# Matching a two-faced patch: antibody mutations against a DUF3343 domain protein

The target is a DUF3343 domain-containing protein from Spirochaetota, and the binder is an antibody Fv. No molecule described here was made or tested; the structures and the effects on binding are all computed.

The site poses a mixed chemical problem. One helix presents Y12, V15, Q16, K19, H20, R22, D23 and Y24, so greasy, polar, basic and acidic groups sit close together. Beside it lies a second surface with Y49, K50, W52, N53 and P54. A binder has to pair charges of both signs while still covering the aromatic and nonpolar parts.

In the starting model, the heavy chain sat mostly on the helix: R52 formed a salt bridge with target D23, D53 paired with K19, and I55 and L56 packed nearby. The light chain reached the second surface, with Y30 on N53 and P54, and D52 and D53 both paired with K50.

Residues are numbered sequentially along each chain as shown, not by an antibody scheme.

Target sequence: MNQFIATFHSQYGAVQFLKHARDYHIDCRLAPVPRILSSSCGTCAYYTYKDWNPGFVMKDLESIYKASDTSYELVFSNEDTL

Starting design: VH: EVQLVESGGGLVQPKGSLKLSCAASGFTFSDYTMNWVRQAPGKGLEWVARIRDKILDYVTYYADSVKDRFTISRDDSQSMLYLQMNNLKTEDTAMYYCVRGGFDYWGQGTSVTVSS VL: DIQMTQSPASLSASVGETVTITCRASGNIYHVLAWFQQKQGKSPQLLVYNADDLADGVPSRFSGSGSGTQYSLKINSLQPEDFGSYYCQHGSVSSTTFGGGTKLEIK

The two are predicted to dock like this:
Amino acid sequence: MNQFIATFHSQYGAVQFLKHARDYHIDCRLAPVPRILSSSCGTCAYYTYKDWNPGFVMKDLESIYKASDTSYELVFSNEDTL
Amino acid sequence: EVQLVESGGGLVQPKGSLKLSCAASGFTFSDYTMNWVRQAPGKGLEWVARIRDKILDYVTYYADSVKDRFTISRDDSQSMLYLQMNNLKTEDTAMYYCVRGGFDYWGQGTSVTVSS
Amino acid sequence: DIQMTQSPASLSASVGETVTITCRASGNIYHVLAWFQQKQGKSPQLLVYNADDLADGVPSRFSGSGSGTQYSLKINSLQPEDFGSYYCQHGSVSSTTFGGGTKLEIK
């Protein structure tokens, strides 16, 4: 199981992601964006999953990071796919 | 205890209509995505439709096989899920299950037979 | 859309045997896969979600595994109550797909 952080363009996007994650039995919580990460919205979603999944991509999703104790690895950015 | 109870199945002629209902209890219905899944006699499971909760604007999705003929809807105040089935075909004959998002709770099903 | 191919379509086994049912996806599904058991005349029941997490009340003789496009359900030490049909399932935001099913019959 890996820890991920999803960032969003809006608070509405964060709420949509939380509901989606719960429909798939994925532990997910909303929290303030860590200071080291840049985000359009101050709220992010922390979730635990086995792997990064393109099926988590949705309209207001900004970026997904894989978190470790000391670092954040960017694994997806919606801006790169516009 | 989570319960999902379907009703409204029966015998209907081709090109006819039928409305299925599902009464939900034992959980906060308005917080959940809801689905219909069907199973033709002796066949496997086929997802039919889903409807999101209010926060997701009640967005609906349909399997290609039923698109434009079936309409999923819900009444959160009554904890009811519905499936309006129009222009029915013999291949729509199946047991229809009401299923909570996460697919962890299924109703007992209601049988629909489309036959001349 | 992701297509799910389940094998075998049917399987005969004796009580006490170990069996494996497989499910192949047409593309990477990133562990978003569930397994369901359906006994004759009953509604399906969730066994496994997220590829390898057991649902509440499911005996530990059931286990899920896999990654990428290949996933399996293993049943150790078959019991009489384990005979029935098994389905894998993958879902996205807009759709859900079941495998074709596996009938597990007593030998």
């Amino acid at each position: 199981m890996n820890q991920f952080i999803a960032t969003f363009h809006s608070q509405y996007g964060a709420v949509q992601f939380l509901k989606h994650a719960r429909d798939y039995h994925i532990d997910c919580r909303l929290a303030p964006v860590p200071r080291i990460l840049s985000s359009s919205c101050g709220t992010c979603a922390y979730y635990t999953y086995k792997d990064w999944n393109p099926g988590f991509v949705m309209k207001d999703l900004e970026s997904i990071y894989k978190a470790s104790d000391t670092s954040y690895e960017l694994v997806f950015s919606n801006e790169d796919t516009l | 205890e989570v319960q999902l109870v379907e009703s409204g199945g029966g015998l209907v002629q081709p090109k006819g209509s039928l409305k299925l209902s599902c009464a939900a209890s034992g959980f906060t219905f308005s917080d959940y995505t809801m689905n219909w899944v069907r199973q033709a006699p002796g066949k496997g499971l086929e997802w039919v439709a889903r409807i999101r909760d209010k926060i997701l604007d009640y967005v609906t999705y349909y399997a290609d096989s039923v698109k434009d003929r079936f309409t999923i809807s819900r009444d959160d105040s009554q904890s009811m899920l519905y499936l309006q089935m129009n222009n029915l075909k013999t291949e729509d004959t199946a047991m229809y299950y009401c299923v909570r998002g996460g697919f962890d709770y299924w109703g007992q099903g209601t049988s629909v037979t489309v036959s001349s | 859309d992701i297509q799910m191919t389940q094998s075998p379509a049917s399987l005969s086994a004796s009580v006490g045997e170990t069996v494996t049912i497989t499910c192949r996806a047409s593309g990477n599904i990133y562990h978003v896969l569930a397994w369901f058991q359906q006994k004759q005349g009953k509604s399906p029941q969730l066994l496994v979600y997220n590829a390898d997490d057991l649902a509440d009340g499911v005996p530990s003789r059931f286990s899920g595994s896999g990654s990428g496009t290949q996933y399996s359900l293993k049943i150790n030490s078959l019991q009489p109550e384990d005979f029935g049909s098994y389905y894998c399932q993958h879902g996205s935001v807009s759709s859900t797909t079941f495998g074709g099913g596996t009938k597990l019959e007593i030998k």

## Round 1: heavy T33Y

Heavy T33, in CDR-H1, hydrogen-bonded to target D23. The mutation replaced this small hydroxyl side chain with a large aromatic one. The modelled interface came out about even, so the baseline stayed as it was. Y33 packed on D23 but no longer hydrogen-bonded to it, and heavy D53 now sat near D23, acid beside acid. The added ring contact may simply have been offset by these losses.

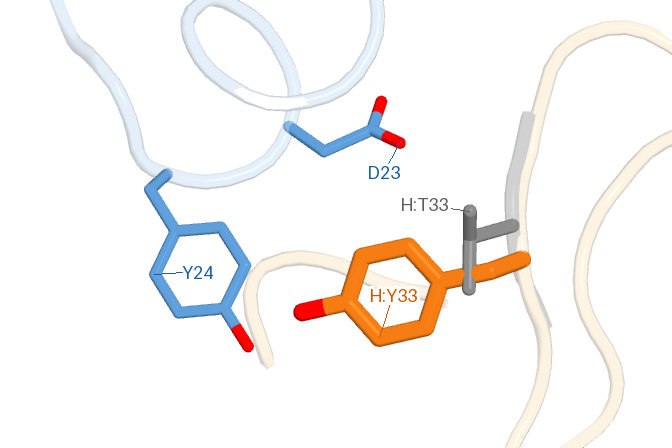
Close-up of heavy T33Y near target D23 and Y24, with the old side chain in gray, the new one in orange and the target's residues in blue. Each close-up shows one of several predicted models, with close polar atoms joined by dashes; the description keeps to bonds found in a majority of the models.

## Round 2: heavy L56D / light N50L

Heavy L56, in CDR-H2, packed on target Q16 and K19. Light N50, in CDR-L2, used its side chain to hydrogen-bond to the backbone of H25. This round made the first acidic and the second greasy. The pair was expected to hurt binding, and the baseline was kept. Neither new side chain could be placed with confidence. Leucine cannot make the hydrogen bond that asparagine made, which may be part of the reason, but the two mutations were never separated.

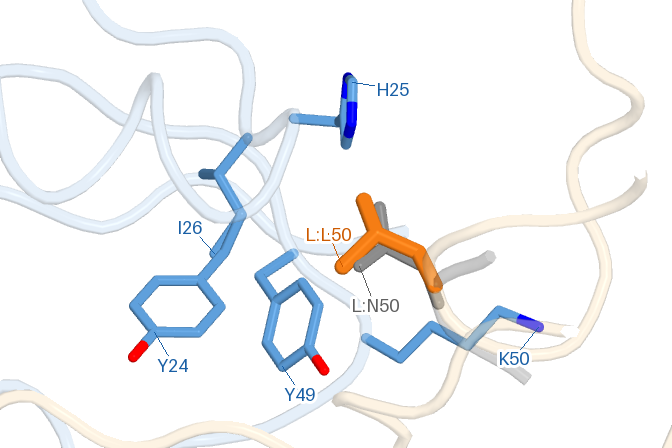
Close-up of light N50L, with target Y24, H25, I26, Y49 and K50 drawn.

## Round 3: light D53W / light V93L

Light D53, in CDR-L2, held a salt bridge with target K50, while light V93, in CDR-L3, packed on H20. The mutations put a large aromatic at 53 and a slightly longer aliphatic at 93. Together they were predicted to help, and the double mutant became the new baseline. W53 gave up the salt bridge and rested on M1 instead. L93 reached Q16 as well as H20, and its backbone hydrogen-bonded to H20. The extra length at 93 plausibly allowed the wider contact, though the pair cannot say which mutation mattered.

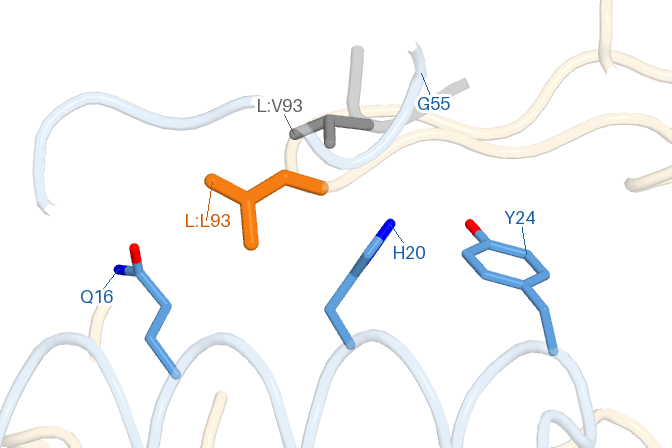
Close-up of light V93L, with target Q16, H20, Y24 and G55 drawn.

## Round 4: light G91Y

Light G91, in CDR-L3, had no side chain to offer and made only slight contact with target Y24. The mutation placed a tyrosine there. The modelled interface improved greatly, and Y91 was carried forward. The new ring packed on both D23 and Y24. Heavy T33 regained a hydrogen bond to D23, and heavy D31 gained a salt bridge with K19. Since this was a single mutation, the predicted gain belongs to it, probably because an aromatic side chain covered surface that glycine had left open.

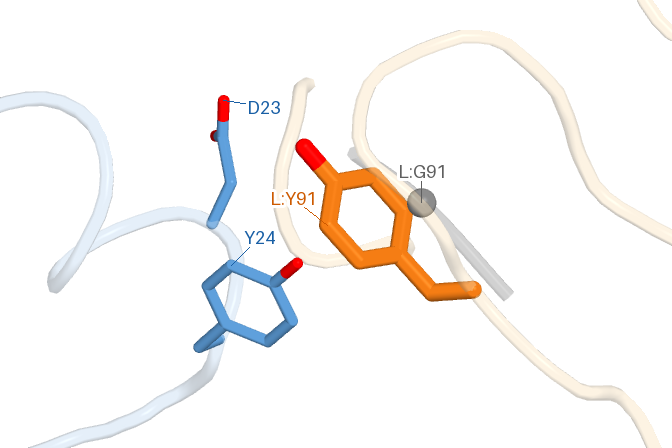
Close-up of light G91Y, with target D23 and Y24 drawn.

## Round 5: light Y91R

The same position was then changed from tyrosine to arginine, removing the ring that packed on D23 and Y24 and bringing a positive charge close to an acid. Binding was expected to suffer badly, and Y91 stayed in the baseline. The arginine had no reliable placement in the model. A possible charge attraction to D23 evidently did not make up for the lost aromatic packing, at least in the prediction.

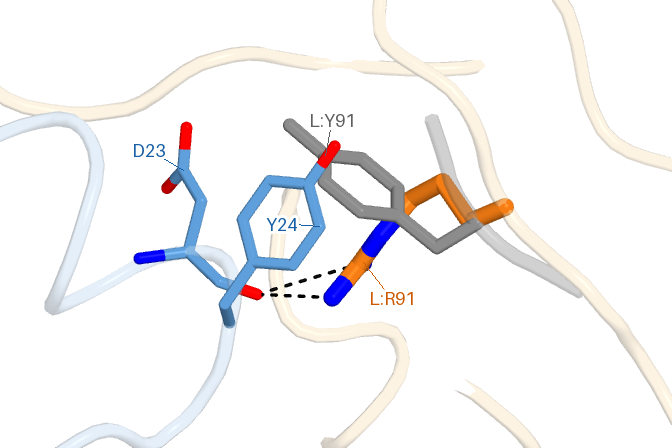
Close-up of light Y91R, with target D23 and Y24 drawn.

## Round 6: heavy L56N / light W53D

Heavy L56 packed on target Q16, K19 and H20, and light W53 lay against M1. The mutations made position 56 polar and returned light 53 to its original aspartate. The combination was predicted to be better, and both changes entered the baseline. N56 used its side chain to hydrogen-bond to the backbone of Q16 while still packing on that residue, and D53 recovered its salt bridge with K50. Light Y91 also gained a hydrogen bond to D23. Both swaps suit their polar or charged neighbors, but their shares of the gain are unknown.

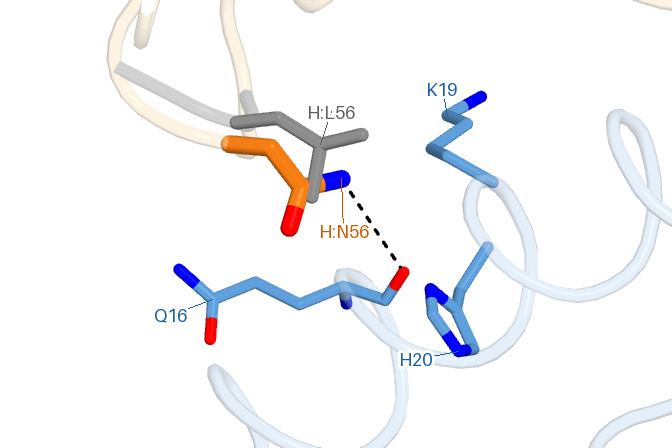
Close-up of heavy L56N, with target Q16, K19 and H20 drawn.

## Round 7: heavy D31Y / heavy Y32L

In CDR-H1, heavy D31 formed a salt bridge with target K19 and a backbone hydrogen bond to R22, and heavy Y32 packed on R22. The mutations replaced the acid with an aromatic and the aromatic with an aliphatic. The modelled interface deteriorated severely, so the baseline did not change. Neither new residue settled into a dependable position. Losing a negative charge between two basic residues is a likely contributor, although Y32L may have done as much harm.

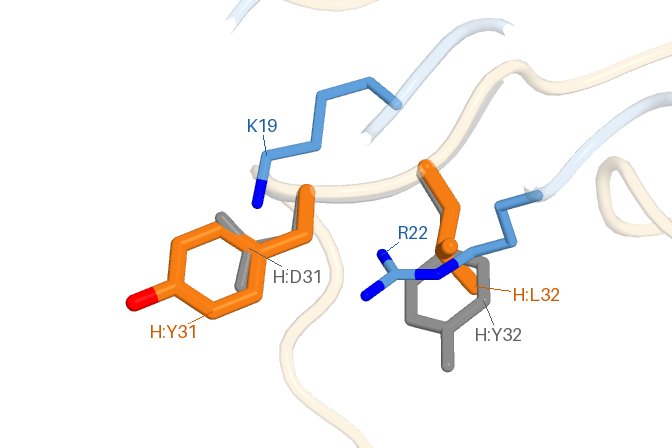
Close-up of heavy D31Y and heavy Y32L, laid onto the earlier design's pose, with target K19 and R22 drawn.

## Round 8: heavy D53E

Heavy D53, in CDR-H2, packed on target K19. Glutamate keeps the charge and adds length. The prediction barely moved, and aspartate remained in the baseline. E53 still packed on K19. Elsewhere, heavy D31 lost its salt bridge with K19, while heavy R52 and N56 gained hydrogen bonds to H20. Keeping the acid probably kept the local match, with the other shifts roughly balancing.

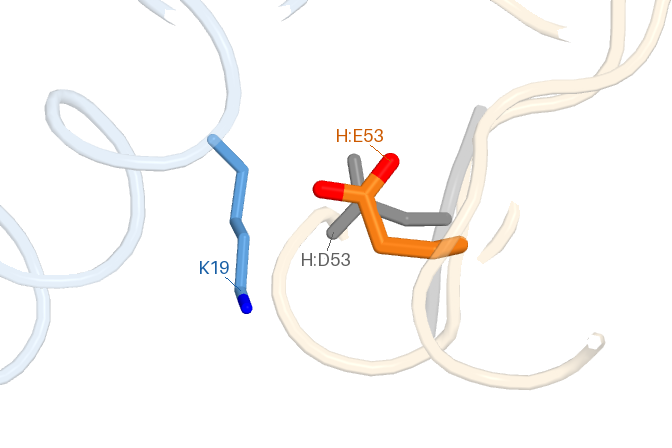
Close-up of heavy D53E, with target K19 drawn.

## Round 9: light H31A

Light H31, in CDR-L1, packed on target K50. Alanine removed nearly all of that side chain. No real difference was expected in binding, and histidine was retained. A31 still touched K50 and made a backbone hydrogen bond to Y49, but light D53 lost its salt bridge with K50. The imidazole ring seems to contribute little that this model depends on.

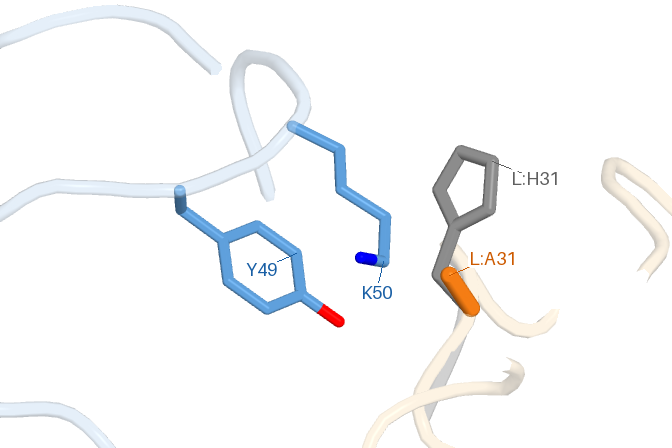
Close-up of light H31A, with target Y49 and K50 drawn.

## Round 10: heavy D31E

Heavy D31 was tested again, this time with its charge preserved: it bridged to target K19 and hydrogen-bonded to R22 through its backbone. Glutamate was predicted to be neither better nor worse, so the baseline stood. E31 formed salt bridges with both K19 and R22 and kept the backbone bond. The result fits a position that tolerates either acid, though the extra salt bridge brought no visible benefit.

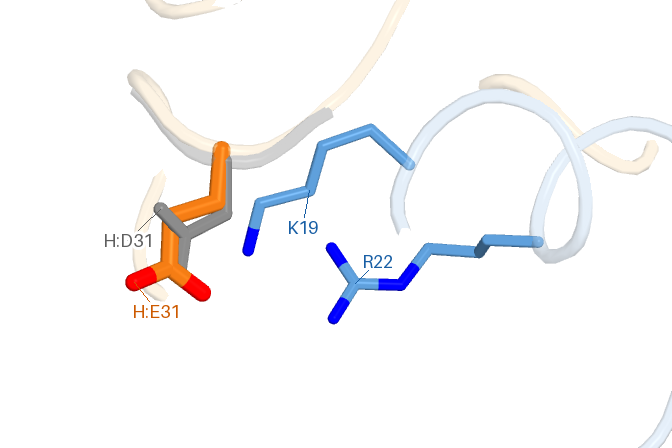
Close-up of heavy D31E, with target K19 and R22 drawn.

## Round 11: light V32L

Light V32, in CDR-L1, packed on target Y24. Leucine is just as greasy but larger. The change was expected to hurt, and valine was kept. L32 still packed on Y24, yet light Y91 lost its contacts with D23, and heavy N56 lost its hydrogen bond to the backbone of Q16. The added bulk may have disturbed the surrounding fit.

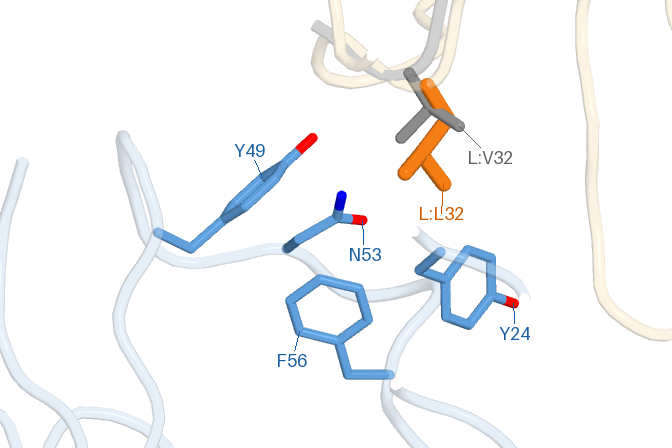
Close-up of light V32L, with target Y24, Y49, N53 and F56 drawn.

## Round 12: heavy Y32F / heavy I55E

Heavy Y32 packed on target R22. Heavy I55, in CDR-H2, packed on Y12, V15, Q16 and K19 and made backbone hydrogen bonds to Y12 and Q16. The mutations removed a hydroxyl and exchanged a greasy side chain for an acid. Overall the prediction was level, and the baseline was not replaced. F32 still packed on R22. E55 kept the backbone bonds and the V15 contact and gained a salt bridge with K19, which may have paid for the lost packing.

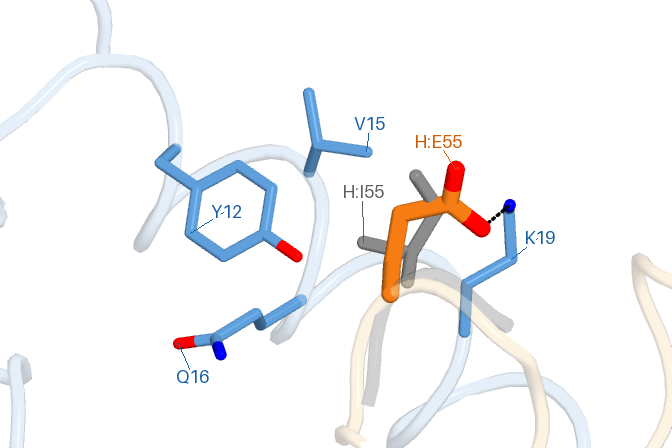
Close-up of heavy I55E, with target Y12, V15, Q16 and K19 drawn.

## Round 13: light Y30W

Light Y30, in CDR-L1, packed on target N53 and P54, with a backbone hydrogen bond to Y49. Tryptophan offered a larger aromatic surface. The modelled binding was essentially unchanged, and tyrosine stayed. W30 reproduced every one of those contacts, so the larger ring appears to be accommodated without adding anything.

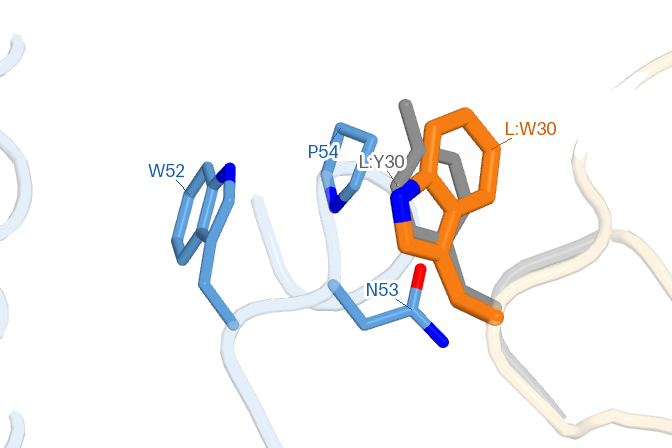
Close-up of light Y30W, with target W52, N53 and P54 drawn.

## Round 14: light Y30M / light V32Q

Here Y30, on target N53 and P54, became a flexible nonaromatic residue, and V32, on Y24, became polar. The pair was predicted to be far worse and was dropped. M30 kept its predecessor's listed contacts. Q32 hydrogen-bonded to N53 but no longer packed on Y24, and heavy R52 lost its salt bridge with D23. Replacing a greasy contact with a polar side chain may explain part of this, but the two effects are not separated.

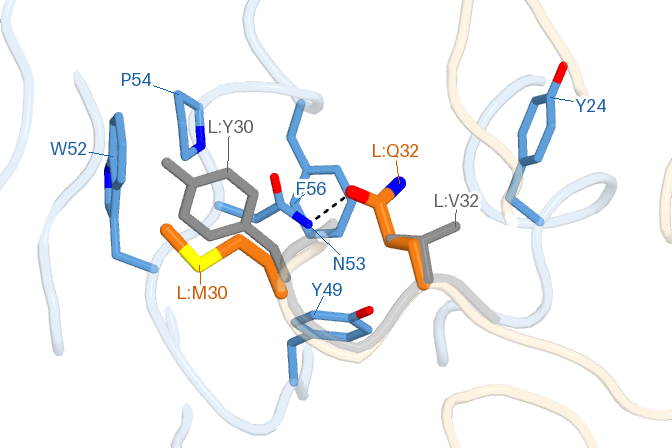
Close-up of light Y30M and light V32Q, with target Y24, Y49, W52, N53, P54 and F56 drawn.

## Round 15: heavy D57G / light H31Y

Heavy D57, in CDR-H2, only grazed target Y12 and Q16, and light H31 packed on K50. The mutations removed the first side chain and enlarged the second. The expected effect was negligible, and neither was adopted. G57 had no lasting contact with the target, while Y31 packed on both Y49 and K50. Little was lost at 57, and the broader contact at 31 did not register as a gain.

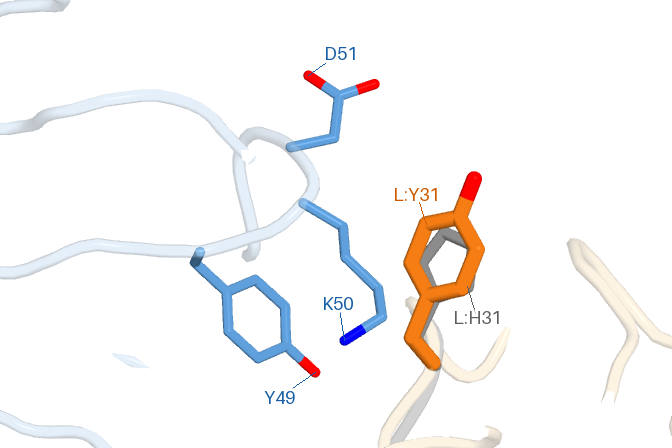
Close-up of light H31Y, with target Y49, K50 and D51 drawn.

## Round 16: heavy G102A

Heavy G102, in CDR-H3, hydrogen-bonded to target H25 through its backbone. Alanine added a single methyl group. The model called it a draw, and glycine stayed. A102 kept the bond and also packed on H25, but light Y91 lost its hydrogen bond to D23. One small contact gained and one polar contact lost could plausibly cancel.

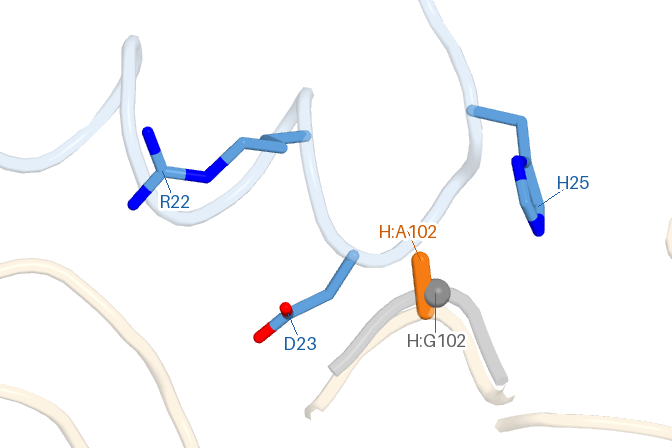
Close-up of heavy G102A, with target R22, D23 and H25 drawn.

## Round 17: light Y30L

Light Y30 was changed once more, alone, to leucine, putting at stake its packing on target N53 and P54 and its backbone bond to Y49. The interface was predicted to be much weaker, and tyrosine remained. L30 packed on D51 and P54 but lost N53 and the backbone bond. Light D53 also lost its salt bridge with K50. An aliphatic side chain probably cannot replace the flat aromatic surface here.

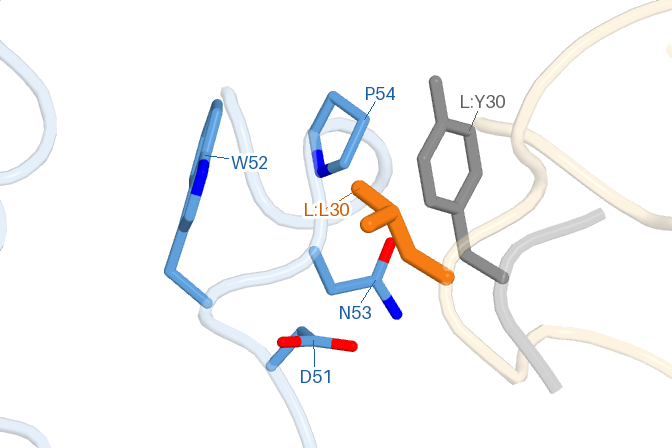
Close-up of light Y30L, with target D51, W52, N53 and P54 drawn.

## Round 18: light D52E

Light D52, in CDR-L2, formed a salt bridge with target K50. Glutamate kept the charge on a longer arm. Binding was expected to stay about the same, and the baseline held. E52 preserved its salt bridge, while neighboring D53 lost its own to the same lysine. One acid paired with K50 may be nearly as good as two.

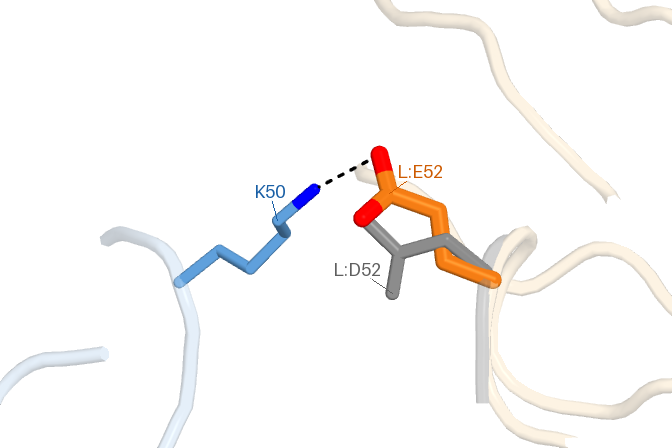
Close-up of light D52E, with target K50 drawn.

## The design that came out

The best design was the baseline set in round 6, predicted to be far better than the start. It differs by heavy L56N, light V93L and light G91Y; light 53 ended as the aspartate it began with.

Final design: VH: EVQLVESGGGLVQPKGSLKLSCAASGFTFSDYTMNWVRQAPGKGLEWVARIRDKINDYVTYYADSVKDRFTISRDDSQSMLYLQMNNLKTEDTAMYYCVRGGFDYWGQGTSVTVSS VL: DIQMTQSPASLSASVGETVTITCRASGNIYHVLAWFQQKQGKSPQLLVYNADDLADGVPSRFSGSGSGTQYSLKINSLQPEDFGSYYCQHYSLSSTTFGGGTKLEIK

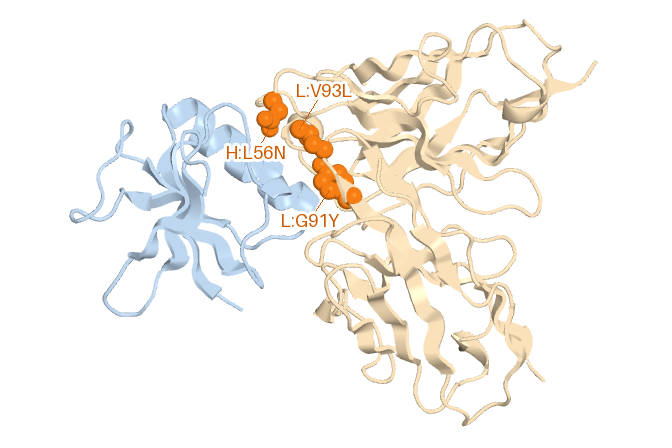
The whole final complex, with the target in pale blue, the binder in pale orange and the side chains that differ from the start as orange spheres.

## What this target wants from a binder

The clearest lesson is at light 91. The predictions favor a tyrosine there, against target D23 and Y24; both glycine and arginine were much poorer. Light 30 wants an aromatic: tyrosine and tryptophan were equivalent, leucine alone was far worse, and methionine failed in a pair. Light 32 favors a compact greasy residue on Y24, since leucine was worse and glutamine was part of a failed pair.

Around the basic residues, acids are the safe choice. Heavy 31 and 53 accepted aspartate or glutamate near K19, as did light 52 near K50. Tyrosine at heavy 31 belonged to a pair that failed badly. Light 53 is less certain, because both tryptophan and the restored aspartate arrived in improving pairs.

At heavy 56, asparagine is favored over leucine, and aspartate looks risky, but every test there was paired. The benefit of leucine at light 93 is equally unproven. Heavy 32 kept its contact with R22 as tyrosine or phenylalanine, while leucine appeared only in the failed pair with D31Y. Heavy 33, heavy 102 and light 31 tolerated the changes tried, so they offer room to vary but little sign of gain.

In short, the predictions favor aromatics over D23, Y24, N53 and P54, and acids facing K19 and K50. They advise against giving up the ring at light 30 or 91, or adding bulk at light 32.